The target is dTDP-4-dehydrorhamnose 3,5-epimerase.

Target sequence: MPEFNDAAKAAYSVQDYSARSKIEGLEIVELRRFNDDGGAMTELGRLDGGKLQGLPGFEVRQVNYSVMEPLAIKAFHMHKRQTDVWYVPPTDKILLCVGDVRKGSPTEGVVQRLVLGDTRSMLVRIPPGVAHGAKNLRPATPSVIVYFVDVQFSTDEHCDEGRLPWDHFGASVWDVERG

Starting minibinder: MSLRERIAKAKRDLEALKRIARAVASPEQRERFDRGLDEAVERMKERIREVLSKREGRYPVDMTFDLVEDVIEIKFYFGEDDEEPEEVIKLKIR

Co-folded model of the target and the binder:
Amino acid sequence: MPEFNDAAKAAYSVQDYSARSKIEGLEIVELRRFNDDGGAMTELGRLDGGKLQGLPGFEVRQVNYSVMEPLAIKAFHMHKRQTDVWYVPPTDKILLCVGDVRKGSPTEGVVQRLVLGDTRSMLVRIPPGVAHGAKNLRPATPSVIVYFVDVQFSTDEHCDEGRLPWDHFGASVWDVERG
Amino acid sequence: MSLRERIAKAKRDLEALKRIARAVASPEQRERFDRGLDEAVERMKERIREVLSKREGRYPVDMTFDLVEDVIEIKFYFGEDDEEPEEVIKLKIR
Repeated sequence: MPEFNDAAKAAYSVQDYSARSKIEGLEIVELRRFNDDGGAMTELGRLDGGKLQGLPGFEVRQVNYSVMEPLAIKAFHMHKRQTDVWYVPPTDKILLCVGDVRKGSPTEGVVQRLVLGDTRSMLVRIPPGVAHGAKNLRPATPSVIVYFVDVQFSTDEHCDEGRLPWDHFGASVWDVERG
Repeated sequence: MSLRERIAKAKRDLEALKRIARAVASPEQRERFDRGLDEAVERMKERIREVLSKREGRYPVDMTFDLVEDVIEIKFYFGEDDEEPEEVIKLKIR
């Protein structure tokens, strides 16, 4: 068994391929894909009286379908009351960046980047107070985000669409990481 | 993409959203959707064509489909730092 030199030992780590949340209340749900001769089906979720099974406490009030141009960035958004549940088709590729700006949260200040789509199907639940933004990582093709929300959009005094500058956590959060 | 290709793509996106919305609809919403969603979506495709034709050479950075009770609402965002949509179209499901 080879022994690594000191420089390598100091930087060594074992790759972790698990998709795990690093932010309190953010949840990742892997979805199954069912393939046959004519294509594939993915069940995004089951509803019972407007409640999404597998994500307790979440009632779907609105469905949004966002189409992002190649390499576009749309960030950052956050809500005081609204929970988002995001899905990106496996044919598309979106970099989700989330940041916990909740004062007093156990994960306050944590920033996490997640690749959605890219041959995988998952739902990501983003709780209130967690900033979120997206970059379409496809250089020539639009990508789609389907997201479910539990508070309907409003432009009046009950508006729940908070914003931070796109580079609030540093512009480098949008750079493609070296693998 | 040409304007024609962009309109066709947006229409396909709206069709996809229709199928998703129907799949996640409550029983009450599904009855309403069975009654009028297909017709409303077809009419909304013409509205999409009209909006995109006005904006020749530009494609939205983001486009959202919203179902509020019996109203389909599409918001078009053309700017990089948009808090508000530049175009909004609404159509009631009959």

All structures, and the effects of every edit, are computed predictions rather than measurements.

## Design 1: Asp66

Changing aspartate 66 to methionine, in the binder's first strand, gives a far better predicted binder and becomes the current lead. The starting design has no reliable placement, whereas this one docks with Met66 against the target's Asn64. An uncharged side chain is probably easier to bury there than a carboxylate.

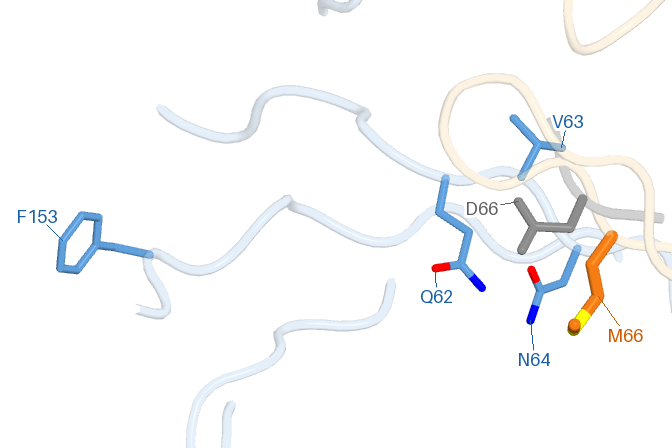
Aspartate 66 to methionine near target Gln62, Val63 and Asn64, with the old side chain gray, the new one orange and target residues blue. Only one of the repeated predictions is pictured each time, with dashes for its possible hydrogen bonds; the text follows the consensus of the predictions, so the two can differ.

## Design 2: Ser26

With serine 26 to histidine, predicted binding comes out about equal to the current lead, which stays. The loop serine only grazes target Gly49, while histidine lies against target Glu59 and Arg61 to no evident benefit.

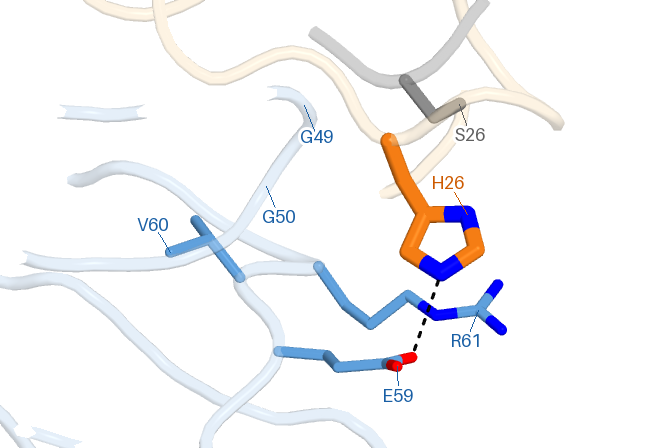
Serine 26 to histidine, with target Gly49, Glu59 and Arg61.

## Design 3: Leu17 and Ala25

By the model's reckoning, leucine 17 to serine with alanine 25 to serine makes a far weaker binder. It no longer docks reliably. Leu17, in the first helix, rests on target Val63 and Tyr65 in the lead, while loop residue Ala25 skims target Gly49 and Gly50. Losing the hydrophobic leucine is the likelier cause, though neither edit is tested alone.

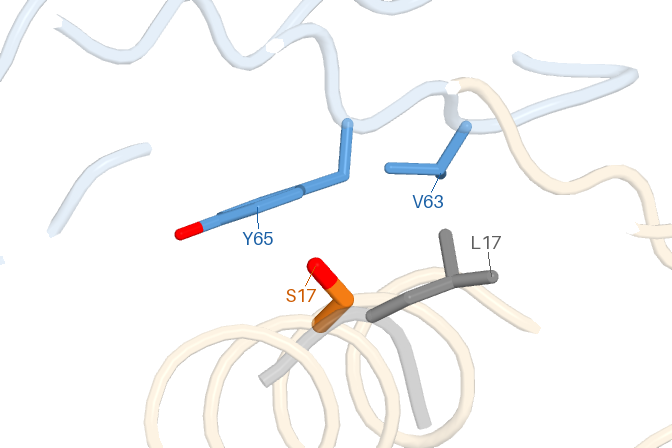
Leucine 17 to serine, with target Val63 and Tyr65.

## Design 4: Asp13

The aspartate 13 to glutamate variant behaves as a severely compromised binder in the prediction. Asp13, on the first helix, fits against target Tyr65 and Val67, but with glutamate the binder's placement becomes uncertain. The charge is unchanged, which suggests that side-chain length matters here.

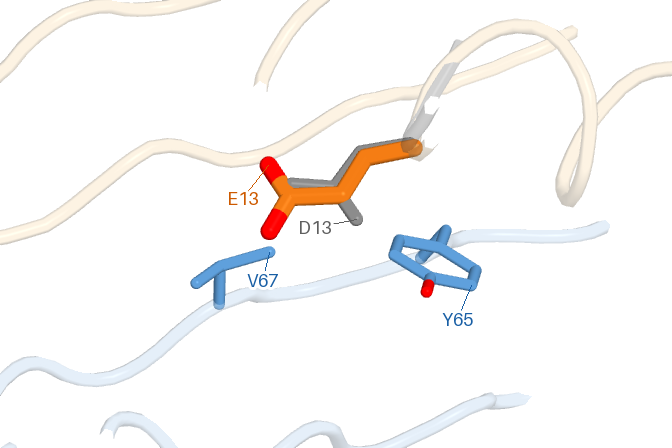
Aspartate 13 to glutamate, with target Tyr65 and Val67.

## Design 5: Ile20 and Glu83

With isoleucine 20 to lysine and glutamate 83 to leucine, computed binding is far weaker. No dependable complex emerges. In the lead, helical Ile20 nestles among target Tyr65, Val146 and Phe148, and loop residue Glu83 meets target Arg163. Either a charge in the hydrophobic patch or the loss of an acid beside arginine could be responsible.

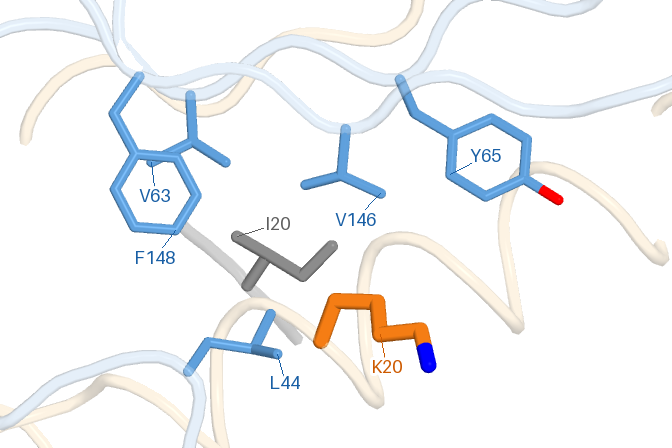
Isoleucine 20 to lysine, with target Tyr65, Val146 and Phe148.

## Design 6: Asp13

The model rates aspartate 13 to histidine far below the current lead. Histidine keeps the contacts with target Tyr65 and Val67 and even adds a hydrogen bond to Tyr65. These contacts do not explain the drop, although histidine, like glutamate, is larger than aspartate.

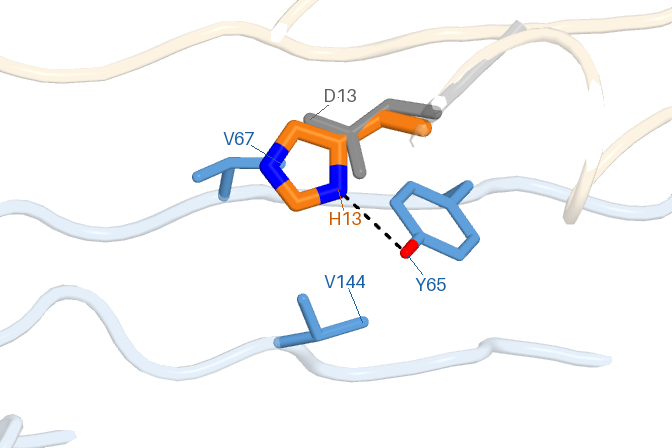
Aspartate 13 to histidine, with target Tyr65, Val67 and Val144.

## Design 7: Ile20

Changing isoleucine 20 to methionine yields a much poorer predicted binder. The helix loses its well-defined seat on target Tyr65, Val146 and Phe148. Methionine is also hydrophobic, so this patch may need the compact, branched shape of isoleucine.

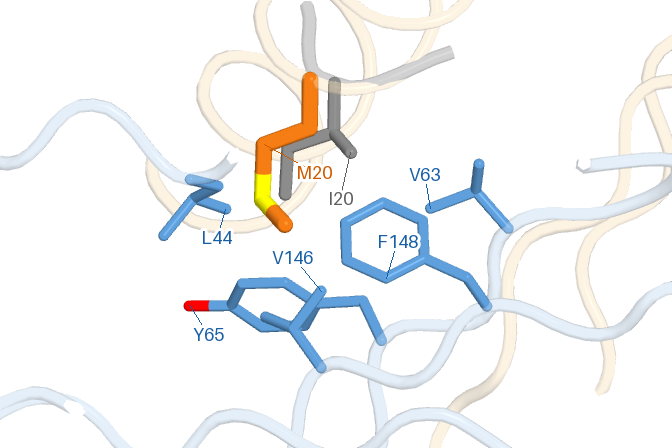
Isoleucine 20 to methionine, with target Tyr65, Val146 and Phe148.

## Design 8: Phe65 and Gly79

With phenylalanine 65 to leucine and glycine 79 to aspartate, predicted binding comes out stronger, and both edits enter the current lead. In the first strand, Leu65 keeps the backbone hydrogen bond and packing with target Tyr65 but gives up target Val67. Loop position 79 has no lasting target contact before or after.

Elsewhere, binder Arg6 gains a salt bridge to target Glu69, binder Met63 reaches target Val67, and binder Glu80 hydrogen-bonds to the backbone of target Ile73. The benefit may therefore be indirect, and it cannot be assigned to either edit.

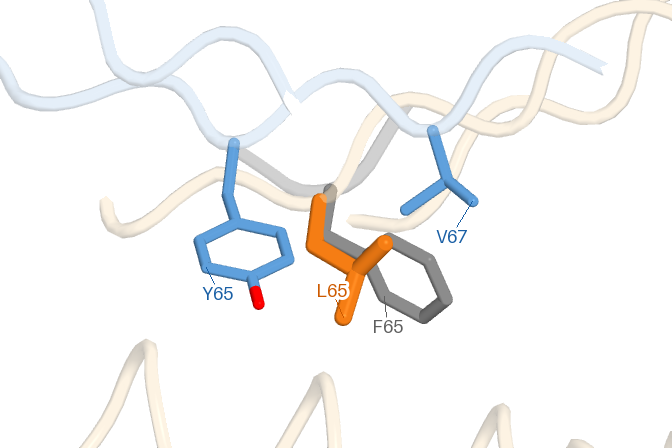
Phenylalanine 65 to leucine, with target Tyr65 and Val67.

## Design 9: Asp62

By the model's reckoning, the aspartate 62 to glutamate variant is a stronger binder, and it becomes the current lead. This first-strand residue keeps its hydrogen bond to target Ser66 and adds a salt bridge to target Lys74, which aspartate merely rests against. The extra methylene plausibly brings the charges within reach. Binder Asp82 and Glu83 also gain backbone hydrogen bonds to target Lys74 and Arg163, respectively.

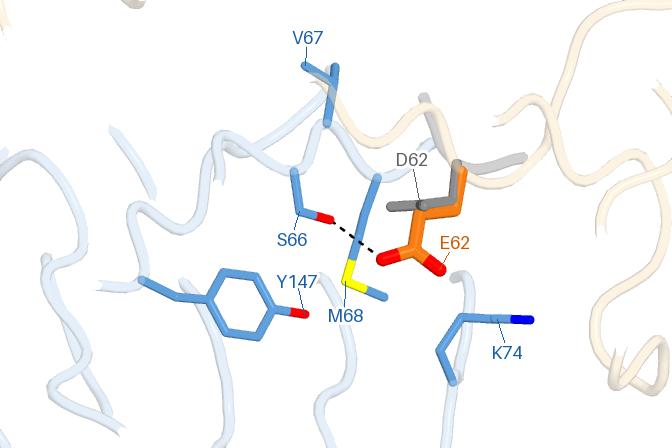
Aspartate 62 to glutamate, with target Ser66 and Lys74.

## Design 10: Leu65 and Lys75

Leucine 65 to lysine with lysine 75 to arginine behaves as a greatly weakened binder in the model. Its position on the target is unresolved. Lys75, in the second strand, has no persistent target contact in the lead, so suspicion falls on placing a charge where Leu65 meets target Tyr65, though the edits are not separated.

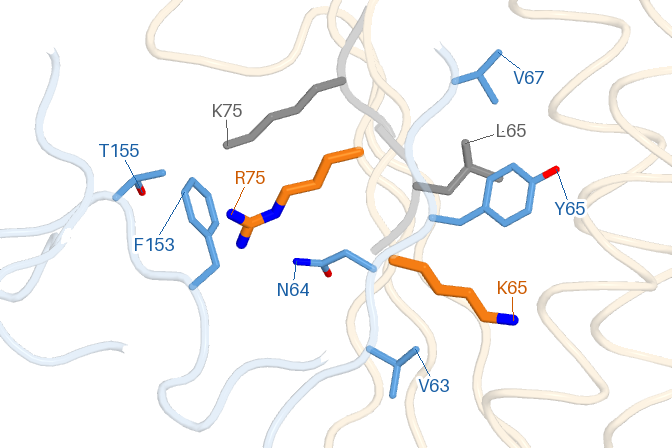
Leucine 65 to lysine and lysine 75 to arginine, with target Tyr65, Val67, Phe153 and Thr155.

## Design 11: Ala23 and Val68

With alanine 23 to isoleucine and valine 68 to threonine, modelled binding is about unchanged, and neither edit is kept. Helix position 23 trades contacts with target Met41 and Leu47, and a backbone hydrogen bond to Asp48, for contact with target Gly45. On the first strand, Thr68 meets target Gln62 as the similarly shaped valine does. Binder Val24 and Met66 pick up target Phe148 and Gln62, respectively, perhaps offsetting the losses.

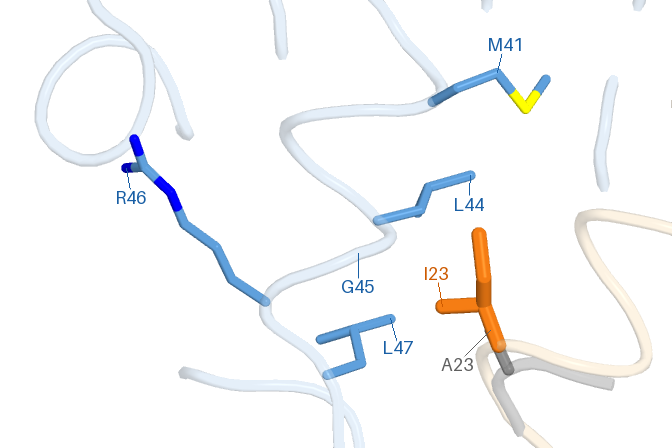
Alanine 23 to isoleucine, with target Met41, Gly45 and Leu47.

## Design 12: Glu69

The model finds glutamate 69 to threonine, in a binder loop, about as good as the current lead, which is retained. A glancing contact with target Gln152 becomes a hydrogen bond, and the binder shifts. Its Val24 gains target Phe148, and its Tyr59 and Val61 engage target Val67. However, its Arg6, Asp13 and Ala23 lose target Glu69, Val67 and Leu47, respectively, apparently an even trade.

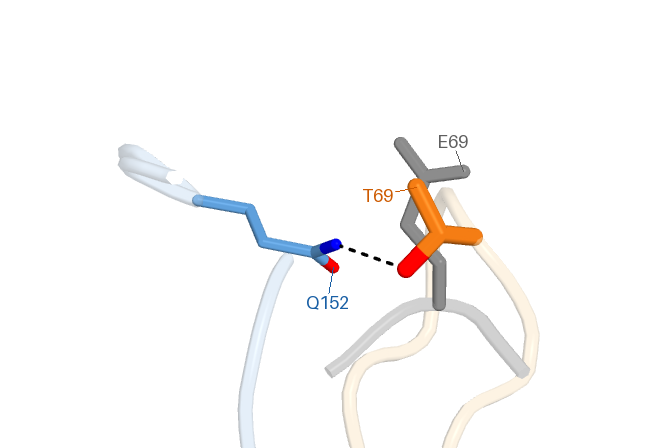
Glutamate 69 to threonine, with target Gln152.

## Design 13: Arg19

The arginine 19 to glutamate variant is predicted to behave much like the current lead and is not adopted. This helix position loses its contact with target Met41, and binder Ala23 parts from target Leu47. Neither contact seems essential.

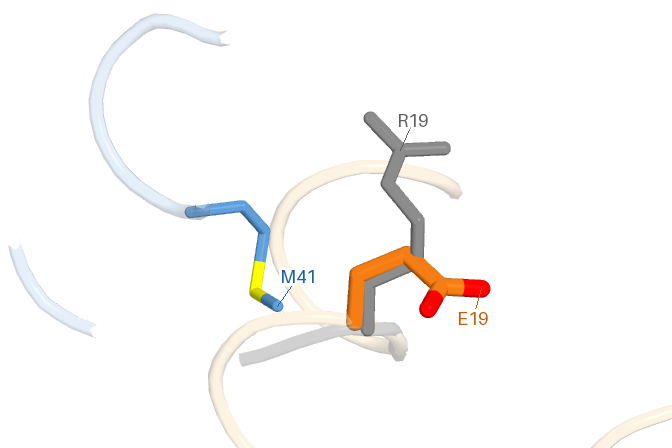
Arginine 19 to glutamate, with target Met41.

## Design 14: Met63

With methionine 63 to isoleucine, computed binding comes out weaker. The strand's backbone hydrogen bond to target Val67 survives. Binder Val24 gains target Phe148, but Ala23 loses target Leu47 and Glu83 loses its backbone bond to target Arg163. The branched side chain may subtly alter how the binder sits.

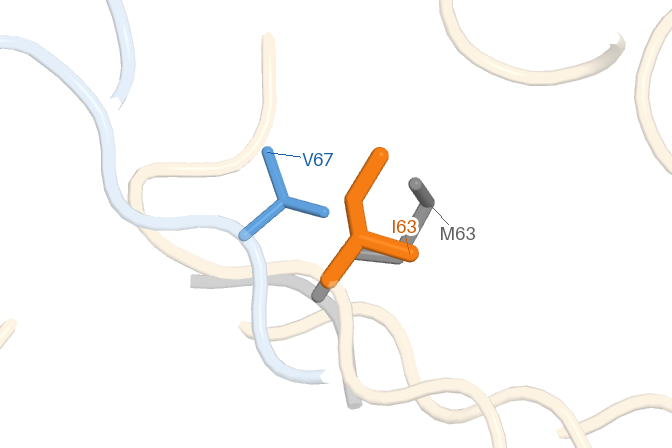
Methionine 63 to isoleucine, with target Val67.

## Design 15: Arg19

By the model's reckoning, arginine 19 to methionine roughly matches the current lead and does not replace it. Contact with target Met41 again disappears, while binder Val24 gains target Phe148. Position 19 thus appears to tolerate positive, negative and neutral side chains.

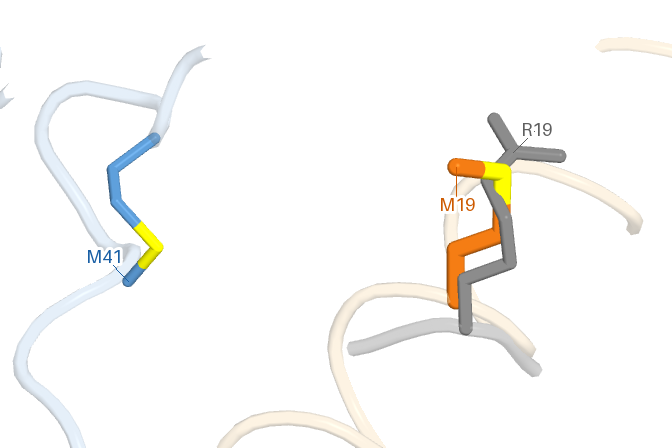
Arginine 19 to methionine, with target Met41.

## Design 16: Asp13 and Glu80

Aspartate 13 to tyrosine with glutamate 80 to alanine gives a far poorer predicted binder. Tyr13 still touches target Tyr65 and Val67 but lacks the hydrogen bond to Tyr65 that Asp13 makes in the current lead. In the loop, Ala80 loses target Ala72 and the bond to the target's Ile73 backbone.

Binder Lys9, Leu17 and Ile20 also lose target Pro142, Val63 and Phe148, respectively. The bulky tyrosine may be displacing the helix, but either edit could contribute.

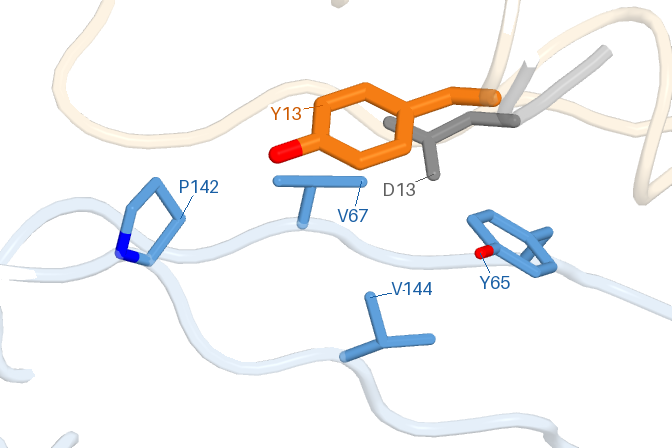
Aspartate 13 to tyrosine, with target Tyr65, Val67, Pro142 and Val144.

## Design 17: Tyr77

With tyrosine 77 to glutamate, in the second strand, predicted binding is weaker than for the current lead. A marginal contact with target Lys74 becomes a salt bridge, and binder Glu62 reaches target Met68. Yet binder Leu17 and Ala23 lose target Val63 and Leu47, and Glu80 loses its bond to target Ile73. These losses seem to outweigh the new charge pair.

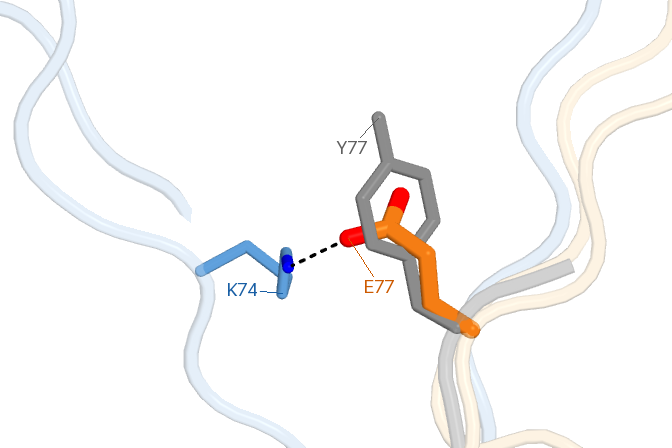
Tyrosine 77 to glutamate, with target Lys74.

## What the target favors

Design 9 is the best overall and is predicted to bind far better than the start. It carries aspartate 62 to glutamate, phenylalanine 65 to leucine, aspartate 66 to methionine and glycine 79 to aspartate.

Final sequence: MSLRERIAKAKRDLEALKRIARAVASPEQRERFDRGLDEAVERMKERIREVLSKREGRYPVEMTLMLVEDVIEIKFYFDEDDEEPEEVIKLKIR

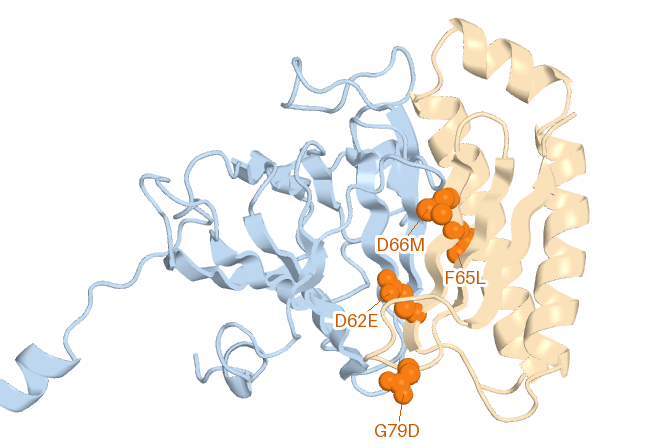
The final complex, with the target pale blue, the binder pale orange and side chains that differ from the start as orange spheres.

The predictions favor a binder that pairs a strand with the target's strand and lays a helix over the neighboring hydrophobic surface. Binder Val61, Met63 and Leu65 form backbone hydrogen bonds with target Glu69, Val67 and Tyr65. Along this strand, the preferences are methionine at 66, an acid at 62 long enough to reach target Lys74, and methionine over isoleucine at 63. Leucine appears to suit 65, although it is tested only in paired edits.

On the helix, the predictions favor a short aspartate at 13, a branched isoleucine at 20 and probably a hydrophobic leucine at 17, all gathered around target Tyr65. Polar contacts complete the interface, with binder Arg6 reaching target Glu69 and the loop residues Glu80, Asp82 and Glu83 engaging target Ile73, Lys74 and Arg163.

Binder positions 19, 23, 26, 68 and 69 accept the substitutions tried without clear gain. The edits to avoid are larger residues at 13, methionine at 20 and probably polar or charged residues at 17, 20 and 65. An added hydrogen bond or salt bridge brings no predicted benefit here when existing packing is lost along with it.